# Antibody substitutions against YhbY

The target is the ribosome assembly RNA-binding protein YhbY from Lactobacillaceae.

Target sequence: MQLTGKQKRYLRSQANTLSPIFSVGKNGLTQNWVDEIVLALAKRELVKISLQQSADETAKEVADFIEAHSDITVAQTIGRTVVLYLPAKEDKYKKISLDLAKI

Starting antibody Fv, numbered sequentially along each chain: VH: QVQLVQSGAEVKKPGSSVKVSCKASGGSLLIYAISWVRQAPGQGLEYLGWINLNEGTTKYNEKFKGRVTITADKSTSTAYMELSSLRSEDTAVYYCARGYYFNGRPTYIDYWGQGTMVTVSS VL: DVVMTQSPLSLPVTLGQPASISCRSSQSLVLSGGSNALYWFQQRPGQSPRRLIYKASKRYSGVPDRFSGSGSGTDFTLKISRVEAEDVGVYYCMQSIQLPFTFGQGTKLEIK

Structure prediction before any mutation:
């Protein structure tokens, strides 16, 4: 999914108040970890992840890995955090995706 | 920056062995695997096998079973490929290449080393 | 093993004209998520291969937008919209749906 600059700015504004709910640590990235993020995004549409001090990966490596192995869109990388977007399939969870459609 | 630096060219006699090194830098060992691919002069690319530098997990192309050994030194981020019982048909450039390690295996290749020419002649 | 077949094997092209390279696999490369485990590499004369396209259609960072990939399942295409002198080399497709990874025979692109 390709996002416009305006859509990315909107996602960043919505992400400002989010606390990270996933992290990357010394154990790195796994299929289970990616699957858990996909499941969370199915209801939330937007999540934030953080890299622990023990993580060897950079935020760019994590972002590239996630895009290579899922349909998730990376909306932002700032320092050691990554903002992830995936539109919900069930209507009751479609909130941010509906807003993006109007932009 | 991602960099894969390989050991220098080698000239070998038939029946001997060769061991090529590949030092990886720039990136996390946790999410990458090193694959080995060879290219005979004027020919295409042939996959030999792979290793995960962090865990040491490795597998070989069945075509080379018994002749290829892939190992790693995690402390130096270096992979090694040893090919034994060399024949003239093994004359090739040997590449190491990096790709994501995911779900117990490499999932592709993106960055390549400079290659190591191995010449097998009597 | 998955057999990868490229055509043409030799591709002379006039500078500034488009080029198209076909890659066919002996089995579907579709992953469970719907993407395709198909990759394109460029090998310039005397150099190692370099990454070009991932997941059949996505350009790596630094790859010019004149390169595009398309296709799904078993049939894939690499296109260069306007060939430049620096595009001379051999182009390979690779499947990663199963091990061992296998490559097409290569397509040698030359300027007429």
């Amino acid at each position: 999914m390709q996002l416009t600059g305006k859509q990315k700015r909107y996602l960043r504004s919505q992400a400002n108040t989010l606390s990270p709910i996933f992290s990357v640590g010394k154990n790195g990235l796994t299929q289970n970890w990616v699957d858990e993020i996909v499941l969370a995004l199915a209801k939330r549409e937007l999540v934030k992840i953080s890299l622990q001090q023990s993580a060897d990966e950079t935020a760019k490596e994590v972002a590239d890995f996630i895009e290579a192995h899922s349909d998730i869109t990376v909306a932002q990388t700032i320092g050691r955090t990554v903002v992830l977007y995936l539109p919900a399939k069930e209507d009751k969870y479609k909130k941010i995706s509906l807003d993006l459609a109007k932009i | 920056q991602v960099q894969l630096v390989q050991s220098g060219a080698e000239v070998k006699k038939p029946g001997s062995s060769v061991k090529v090194s590949c030092k990886a830098s720039g990136g996390s060992l946790l999410i990458y695997a090193i694959s080995w691919v060879r290219q005979a002069p004027g020919q295409g690319l042939e996959y030999l096998g792979w290793i995960n530098l962090n865990e040491g997990t490795t597998k070989y192309n069945e075509k080379f079973k018994g002749r290829v050994t892939i190992t790693a030194d995690k402390s130096t981020s270096t992979a090694y490929m040893e090919l034994s019982s060399l024949r003239s048909e093994d004359t090739a450039v040997y590449y190491c290449a990096r790709g994501y390690y995911f779900n117990g295996r490499p999932t592709y290749i993106d960055y390549w080393g400079q290659g190591t020419m191995v010449t097998v002649s009597s | 093993d998955v057999v990868m077949t490229q055509s043409p094997l030799s591709l002379p092209v006039t500078l500034g004209q488009p080029a198209s390279i076909s890659c066919r696999s002996s089995q579907s490369l579709v992953l469970s998520g719907g993407s395709n485990a198909l990759y394109w590499f460029q090998q310039r004369p005397g150099q190692s291969p370099r990454r070009l396209i991932y997941k059949a259609s996505k350009r790596y960072s630094g790859v010019p937008d004149r390169f595009s990939g398309s296709g799904s399942g078993t049939d894939f295409t690499l296109k260069i919209s306007r060939v430049e002198a620096e595009d001379v080399g051999v182009y390979y497709c690779m499947q990663s749906i199963q091990l061992p990874f296998t490559f097409g025979q290569g397509t040698k692109l030359e300027i007429k």

All structures and changes in binding described here come from computation, not from measurement.

## Round 1: heavy G to F at position 27

What follows from putting an aromatic ring at this CDR-H1 position?

Prediction: The variant ranks worse than the starting design, which stays the running best. Neither has a reliably modelled placement on YhbY, so contacts cannot explain the difference.

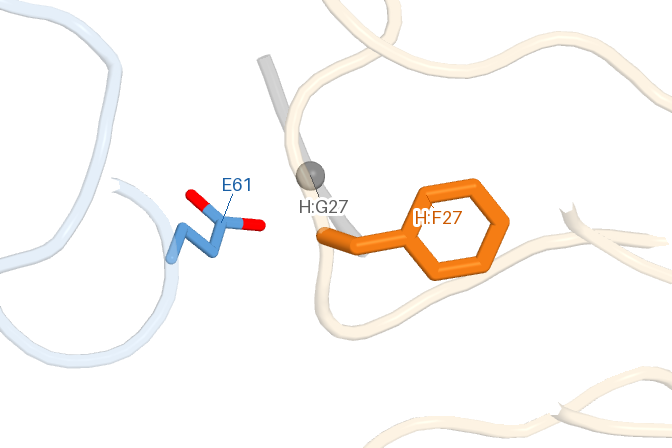
Heavy G to F at position 27 is shown with target E61, with the old side chain gray, the new one orange and the target blue. These views use one predicted model apiece and draw its polar contacts as dashes; a bond that most other predictions lack is treated as absent in the text.

## Round 2: heavy I to N at position 31

How does a polar amide compare with a branched hydrocarbon in CDR-H1?

Prediction: The substitution is computed to be unfavorable and is dropped. Losing hydrophobic surface may matter, but the binding geometry is uncertain both before and after.

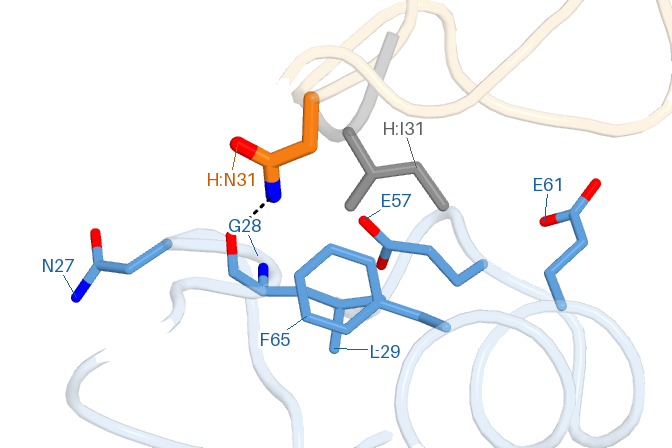
Heavy I to N at position 31 appears with target L29, E57, E61 and F65.

## Round 3: heavy S to N at position 28

Does it matter which small polar side chain sits here in CDR-H1?

Prediction: N ranks worse, so heavy S28 stays. Both residues can form hydrogen bonds, but neither model is firm enough to identify a partner.

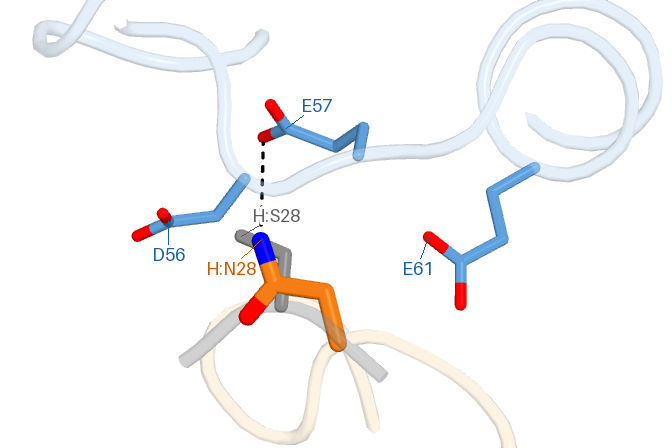
Heavy S to N at position 28 is drawn with target D56, E57 and E61.

## Round 4: heavy F to L at position 102

What happens when a CDR-H3 ring becomes an aliphatic branch?

Prediction: The design ranks worse, and heavy F102 is retained. L is still hydrophobic but lacks a flat aromatic face. With the complex unresolved, no particular contact can be blamed.

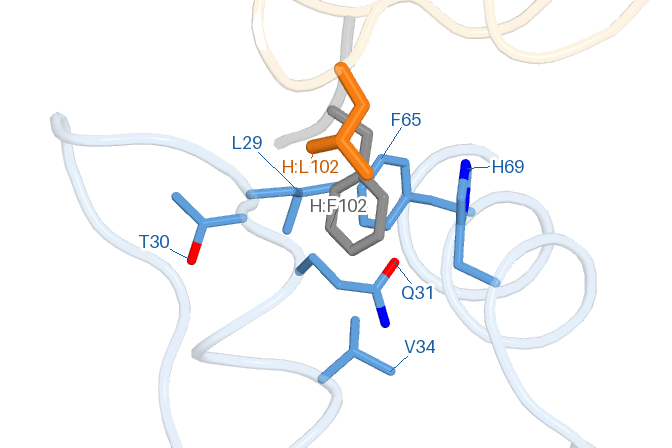
Heavy F to L at position 102 is shown with target T30, Q31, F65 and H69.

## Round 5: heavy L to Y at position 30

How does CDR-H1 respond to a larger, hydroxyl-bearing side chain?

Prediction: This exchange is computed to be unfavorable and is set aside. The antibody still has no dependable position on the target, which leaves the cause open.

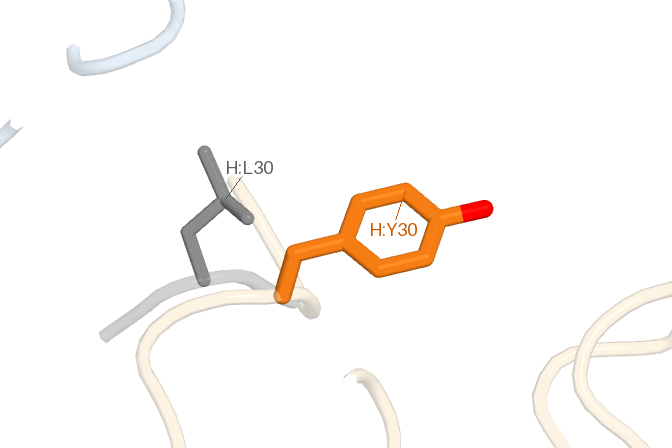
Heavy L to Y at position 30 is shown with the old binder laid onto the new pose and no target residue near enough to draw.

## Round 6: heavy L to E at position 30

What does a negative charge do at the same site?

Prediction: E ranks worse than L, leaving the running best unchanged. A carboxylate needs water or polar partners, but the models are too uncertain to say what it meets.

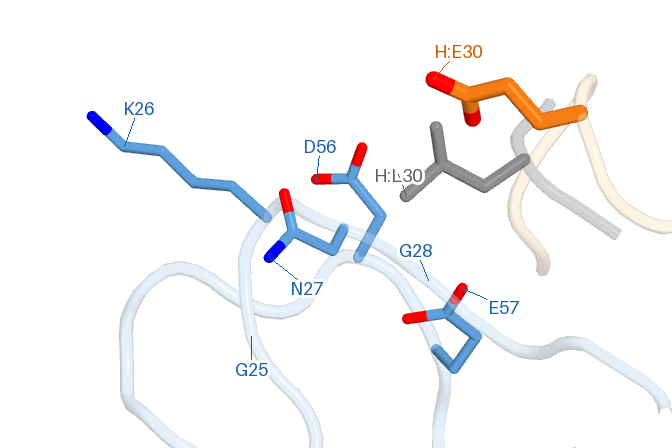
Heavy L to E at position 30 appears with target G25, K26, D56 and E57.

## Round 7: heavy G to R at position 27 and heavy Y to L at position 100

How does a positive charge in CDR-H1 combine with a smaller hydrophobic residue in CDR-H3?

Prediction: Together they rank worse, and neither is kept. There is no trustworthy interface to inspect, and the effects of the two substitutions cannot be separated.

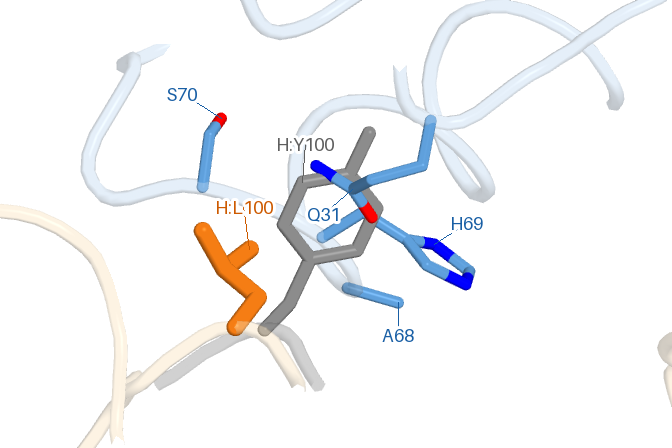
Heavy Y to L at position 100 is drawn with target Q31, A68, H69 and S70, the old binder laid onto the new pose.

## Round 8: heavy Y to H at position 100

What comes of exchanging a phenol ring for an imidazole in CDR-H3?

Prediction: The variant ranks better and becomes the running best. Whereas the design with heavy Y100 cannot be placed reliably, heavy H100 rests against F65 and H69 on a target helix. A compact, flat ring plausibly fits beside these aromatic residues more easily than the longer Y. The result with L is compatible with this reading, although a second substitution clouds that comparison.

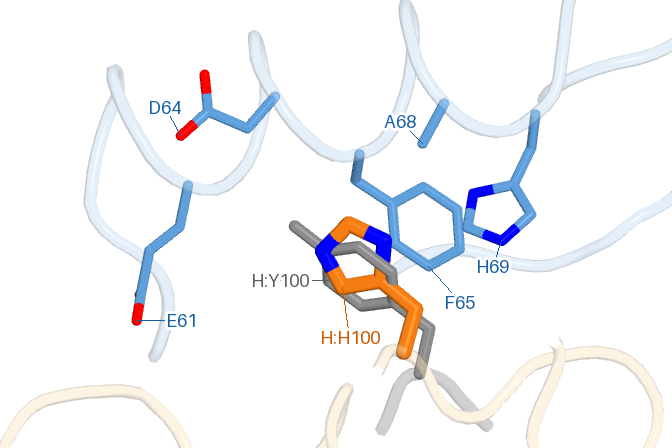
Heavy Y to H at position 100 is shown with target D64, F65, A68 and H69.

## Round 9: heavy I to Y at position 31

With heavy H100 in place, how does an aromatic residue fare at this CDR-H1 site?

Prediction: It ranks far worse and is discarded. Heavy I31 nestles among target L29, E57, E61 and F65, while the Y variant loses its well-defined placement. The site probably prefers a medium-sized hydrophobic residue, with Y too bulky and the earlier N too polar.

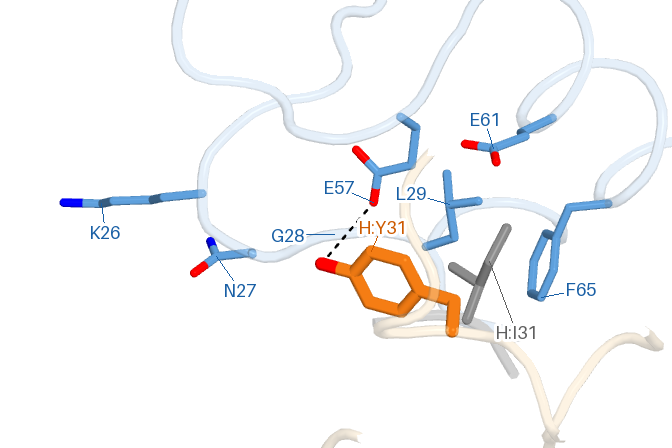
Heavy I to Y at position 31 appears with target L29, E57, E61 and F65.

## Round 10: heavy Y to R at position 32 and light Y to S at position 54

What is the effect of replacing one ring in CDR-H1 and another in the light framework?

Prediction: The pair is computed to be strongly unfavorable, so both rings stay. Heavy Y32 lies against target E61 and hydrogen-bonds to it, while light Y54 only grazes target E67. Afterward the complex cannot be modelled with confidence. R might seem a natural partner for E61, but opposite charges do not guarantee a fit. Either substitution, or both, could be responsible.

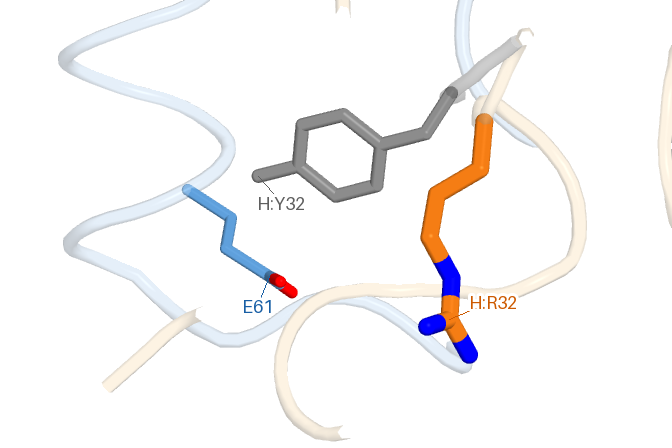
Heavy Y to R at position 32 is drawn with target E61, the variant laid onto the earlier design's pose.

## Round 11: heavy F to I at position 102

How does a beta-branched side chain compare with the ring at this CDR-H3 position?

Prediction: The substitution ranks worse and is not kept. Heavy F102 contacts target T30, Q31, F65 and H69, and with I the docking becomes uncertain. Since L also ranks worse here, the broad aromatic face seems to matter beyond hydrophobicity alone.

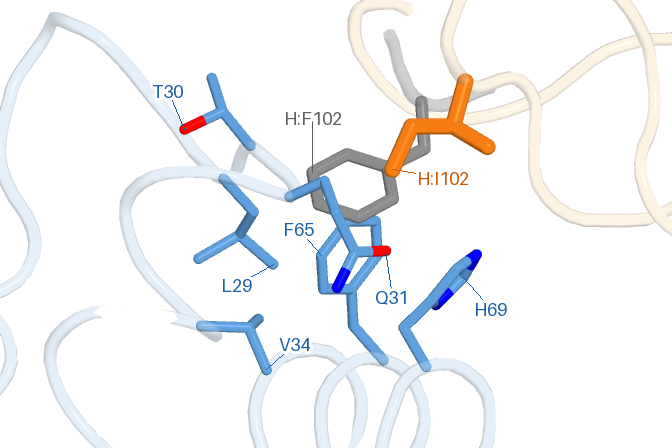
Heavy F to I at position 102 is shown with target T30, Q31, F65 and H69.

## Round 12: heavy I to L at position 31 and light G to Y at position 33

What results from moving a branch point in CDR-H1 while adding a ring to CDR-L1?

Prediction: The combination is computed to be favorable, and both substitutions enter the running best. Heavy L31 keeps the same target neighbors as I: L29, E57, E61 and F65. Light G33 only brushes target D71, whereas light Y33 lies against target H69 and S70 and hydrogen-bonds to the backbone of target A68. Light S35 also gains a hydrogen bond to target D71. The wider light-chain footprint is a plausible explanation, but neither substitution is tested alone.

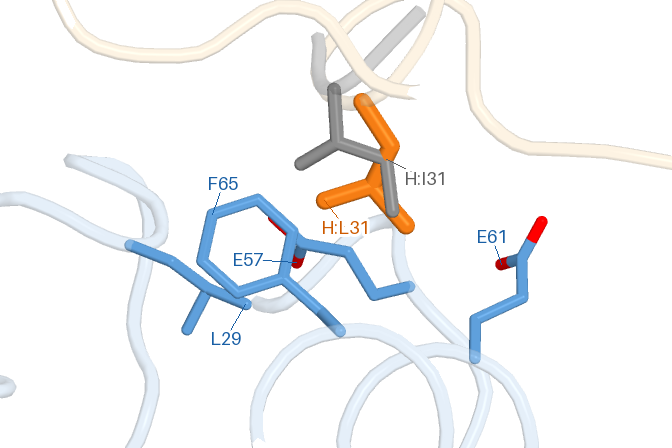
Heavy I to L at position 31 appears with target L29, E57, E61 and F65.

## Round 13: heavy T to N at position 107

What happens when an amide replaces a hydroxyl in CDR-H3?

Prediction: The design ranks far worse, so heavy T107 remains. T both hydrogen-bonds to target H69 and sits snugly against it, while the N variant has no clear binding mode. N can form hydrogen bonds too, which suggests that the short, branched shape of T is important.

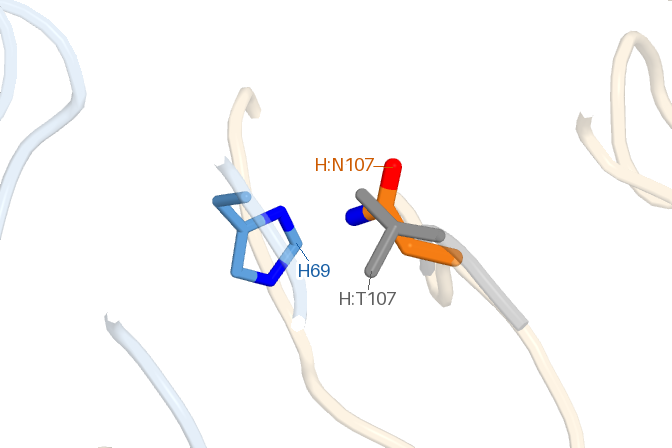
Heavy T to N at position 107 is drawn with target H69.

## Round 14: heavy N to S at position 103 and heavy T to Q at position 107

How does CDR-H3 fare with one polar side chain shortened and another lengthened?

Prediction: This variant ranks far worse, and the running best stands. Beforehand, heavy N103 hydrogen-bonds to target Q31 and heavy T107 engages target H69. The variant docks differently, with the backbone of heavy S103 hydrogen-bonded to target D71 and heavy Q107 lacking a lasting partner. Q may be too long to meet H69 as T does, though the change at heavy position 103 could also contribute.

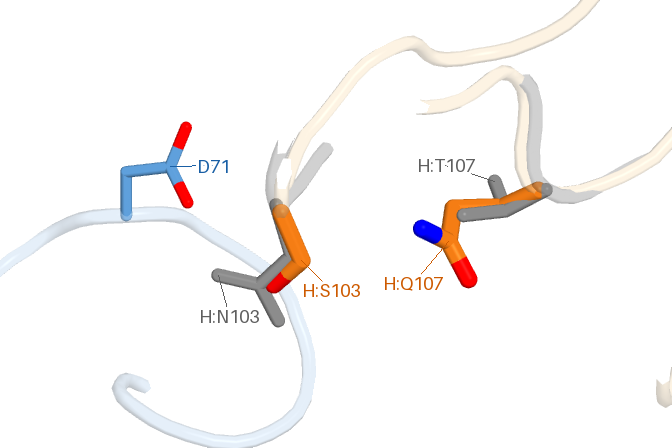
Heavy N to S at position 103 and T to Q at position 107 are shown with target D71, the old binder laid onto the new pose.

## Round 15: heavy T to Y at position 107

What if the hydroxyl at this site is carried on an aromatic ring?

Prediction: Y is computed to be strongly unfavorable and is left behind. The hydrogen bond and close fit between heavy T107 and target H69 give way to an uncertain complex. Y holds its hydroxyl much farther from the backbone. Taken with N and Q, this points to a need for a small polar residue with the geometry of T.

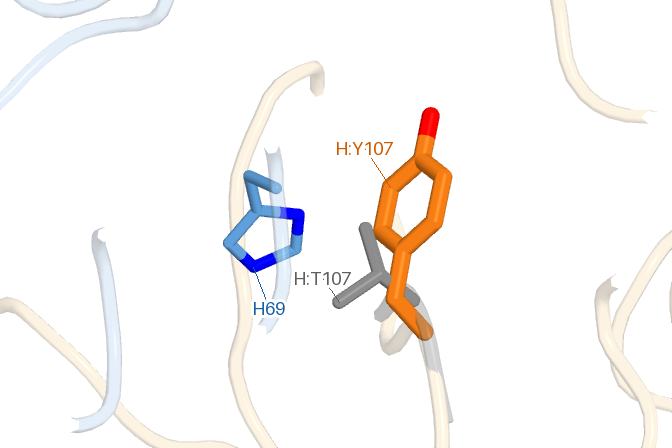
Heavy T to Y at position 107 appears with target H69.

## Round 16: heavy L to R at position 30

What does a long, positively charged side chain do here in CDR-H1?

Prediction: R ranks better and joins the running best. Heavy L30 makes only glancing contact with target K26, D56 and E57. Heavy R30 forms a salt bridge with target E57, leans on D56, and hydrogen-bonds to the backbone of G25 and K26. Its reach and charge appear to suit these two target loops, which offer acidic groups and backbone oxygens. Neither Y nor E, tried in the starting design, supplies a positive charge or several hydrogen-bond donors.

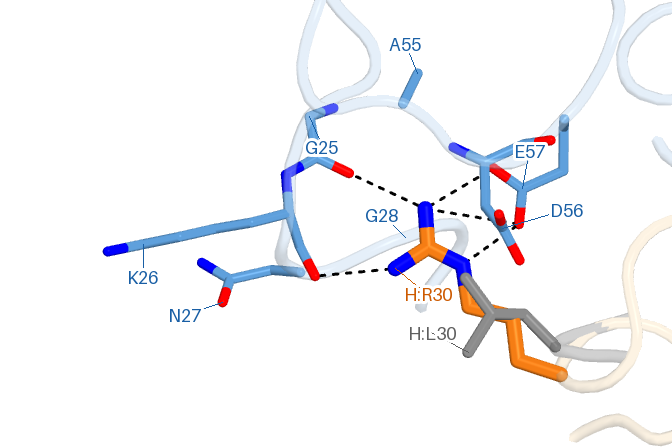
Heavy L to R at position 30 is drawn with target G25, K26, D56 and E57.

## Round 17: heavy Y to S at position 108

What follows from trimming a CDR-H3 ring to a small polar side chain?

Prediction: The substitution is computed to be favorable and is carried forward. Heavy Y108 just skims target A68, and heavy S108 makes no persistent contact. Elsewhere, heavy S28 gains a hydrogen bond to target E57 and loses its packing against target D56. Removing bulk may let the antibody settle differently, but the local contacts do not explain the gain.

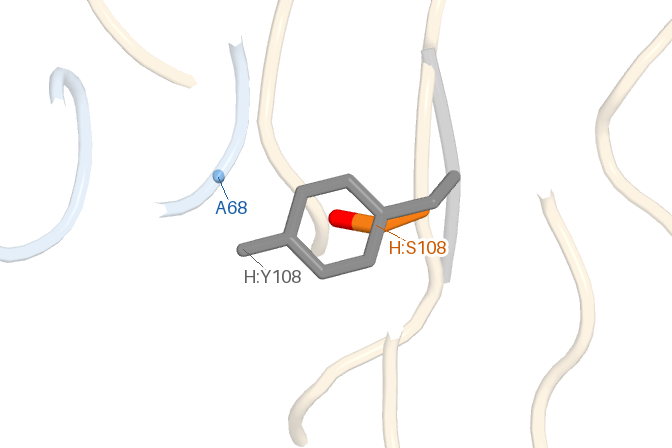
Heavy Y to S at position 108 is shown with target A68.

## The resulting design

The overall best is the design from round 17, which ranks far better than the start and has a confidently predicted interface. It carries heavy R30, L31, H100 and S108, together with light Y33.

Final sequence: VH: QVQLVQSGAEVKKPGSSVKVSCKASGGSLRLYAISWVRQAPGQGLEYLGWINLNEGTTKYNEKFKGRVTITADKSTSTAYMELSSLRSEDTAVYYCARGHYFNGRPTSIDYWGQGTMVTVSS VL: DVVMTQSPLSLPVTLGQPASISCRSSQSLVLSYGSNALYWFQQRPGQSPRRLIYKASKRYSGVPDRFSGSGSGTDFTLKISRVEAEDVGVYYCMQSIQLPFTFGQGTKLEIK

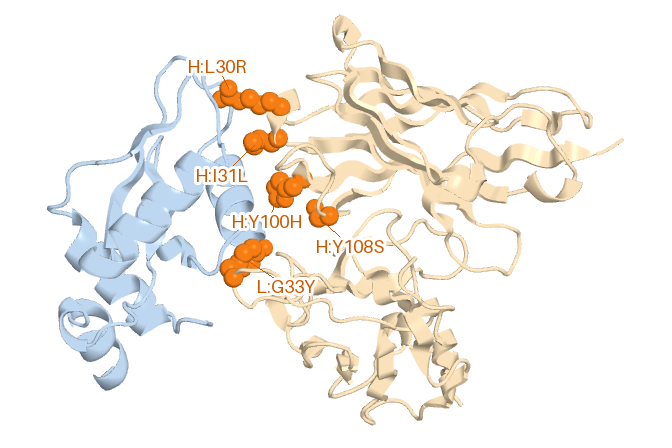
The whole final complex shows the target in pale blue, the binder in pale orange and the side chains that differ from the start as orange spheres.

## What YhbY wants from a binder

The predictions favor close-fitting side chains around the target helix that bears E61, F65 and H69. In CDR-H3, that means a compact ring at heavy H100, an aromatic face at heavy F102 and a short hydrogen-bonding residue at heavy T107. In CDR-H1, they favor a medium-sized aliphatic residue at heavy position 31 and a long positive one at heavy position 30, reaching target E57 and nearby backbone oxygens.

Modelled hydrogen bonds surround this core, although their separate contributions are not established. Heavy S28 meets target D56 and E57, heavy Y32 meets target E61, and heavy N103 meets target Q31. Light Y33, S35, Y54 and K55 cover the target stretch from E67 to D71. Heavy position 108 contributes little direct contact and ranks better as S than as Y.

The predictions argue against Y or N at heavy position 31, L or I at heavy position 102, and longer side chains at heavy position 107. At these sites, keeping a residue broadly hydrophobic or polar seems insufficient unless its size and shape also fit.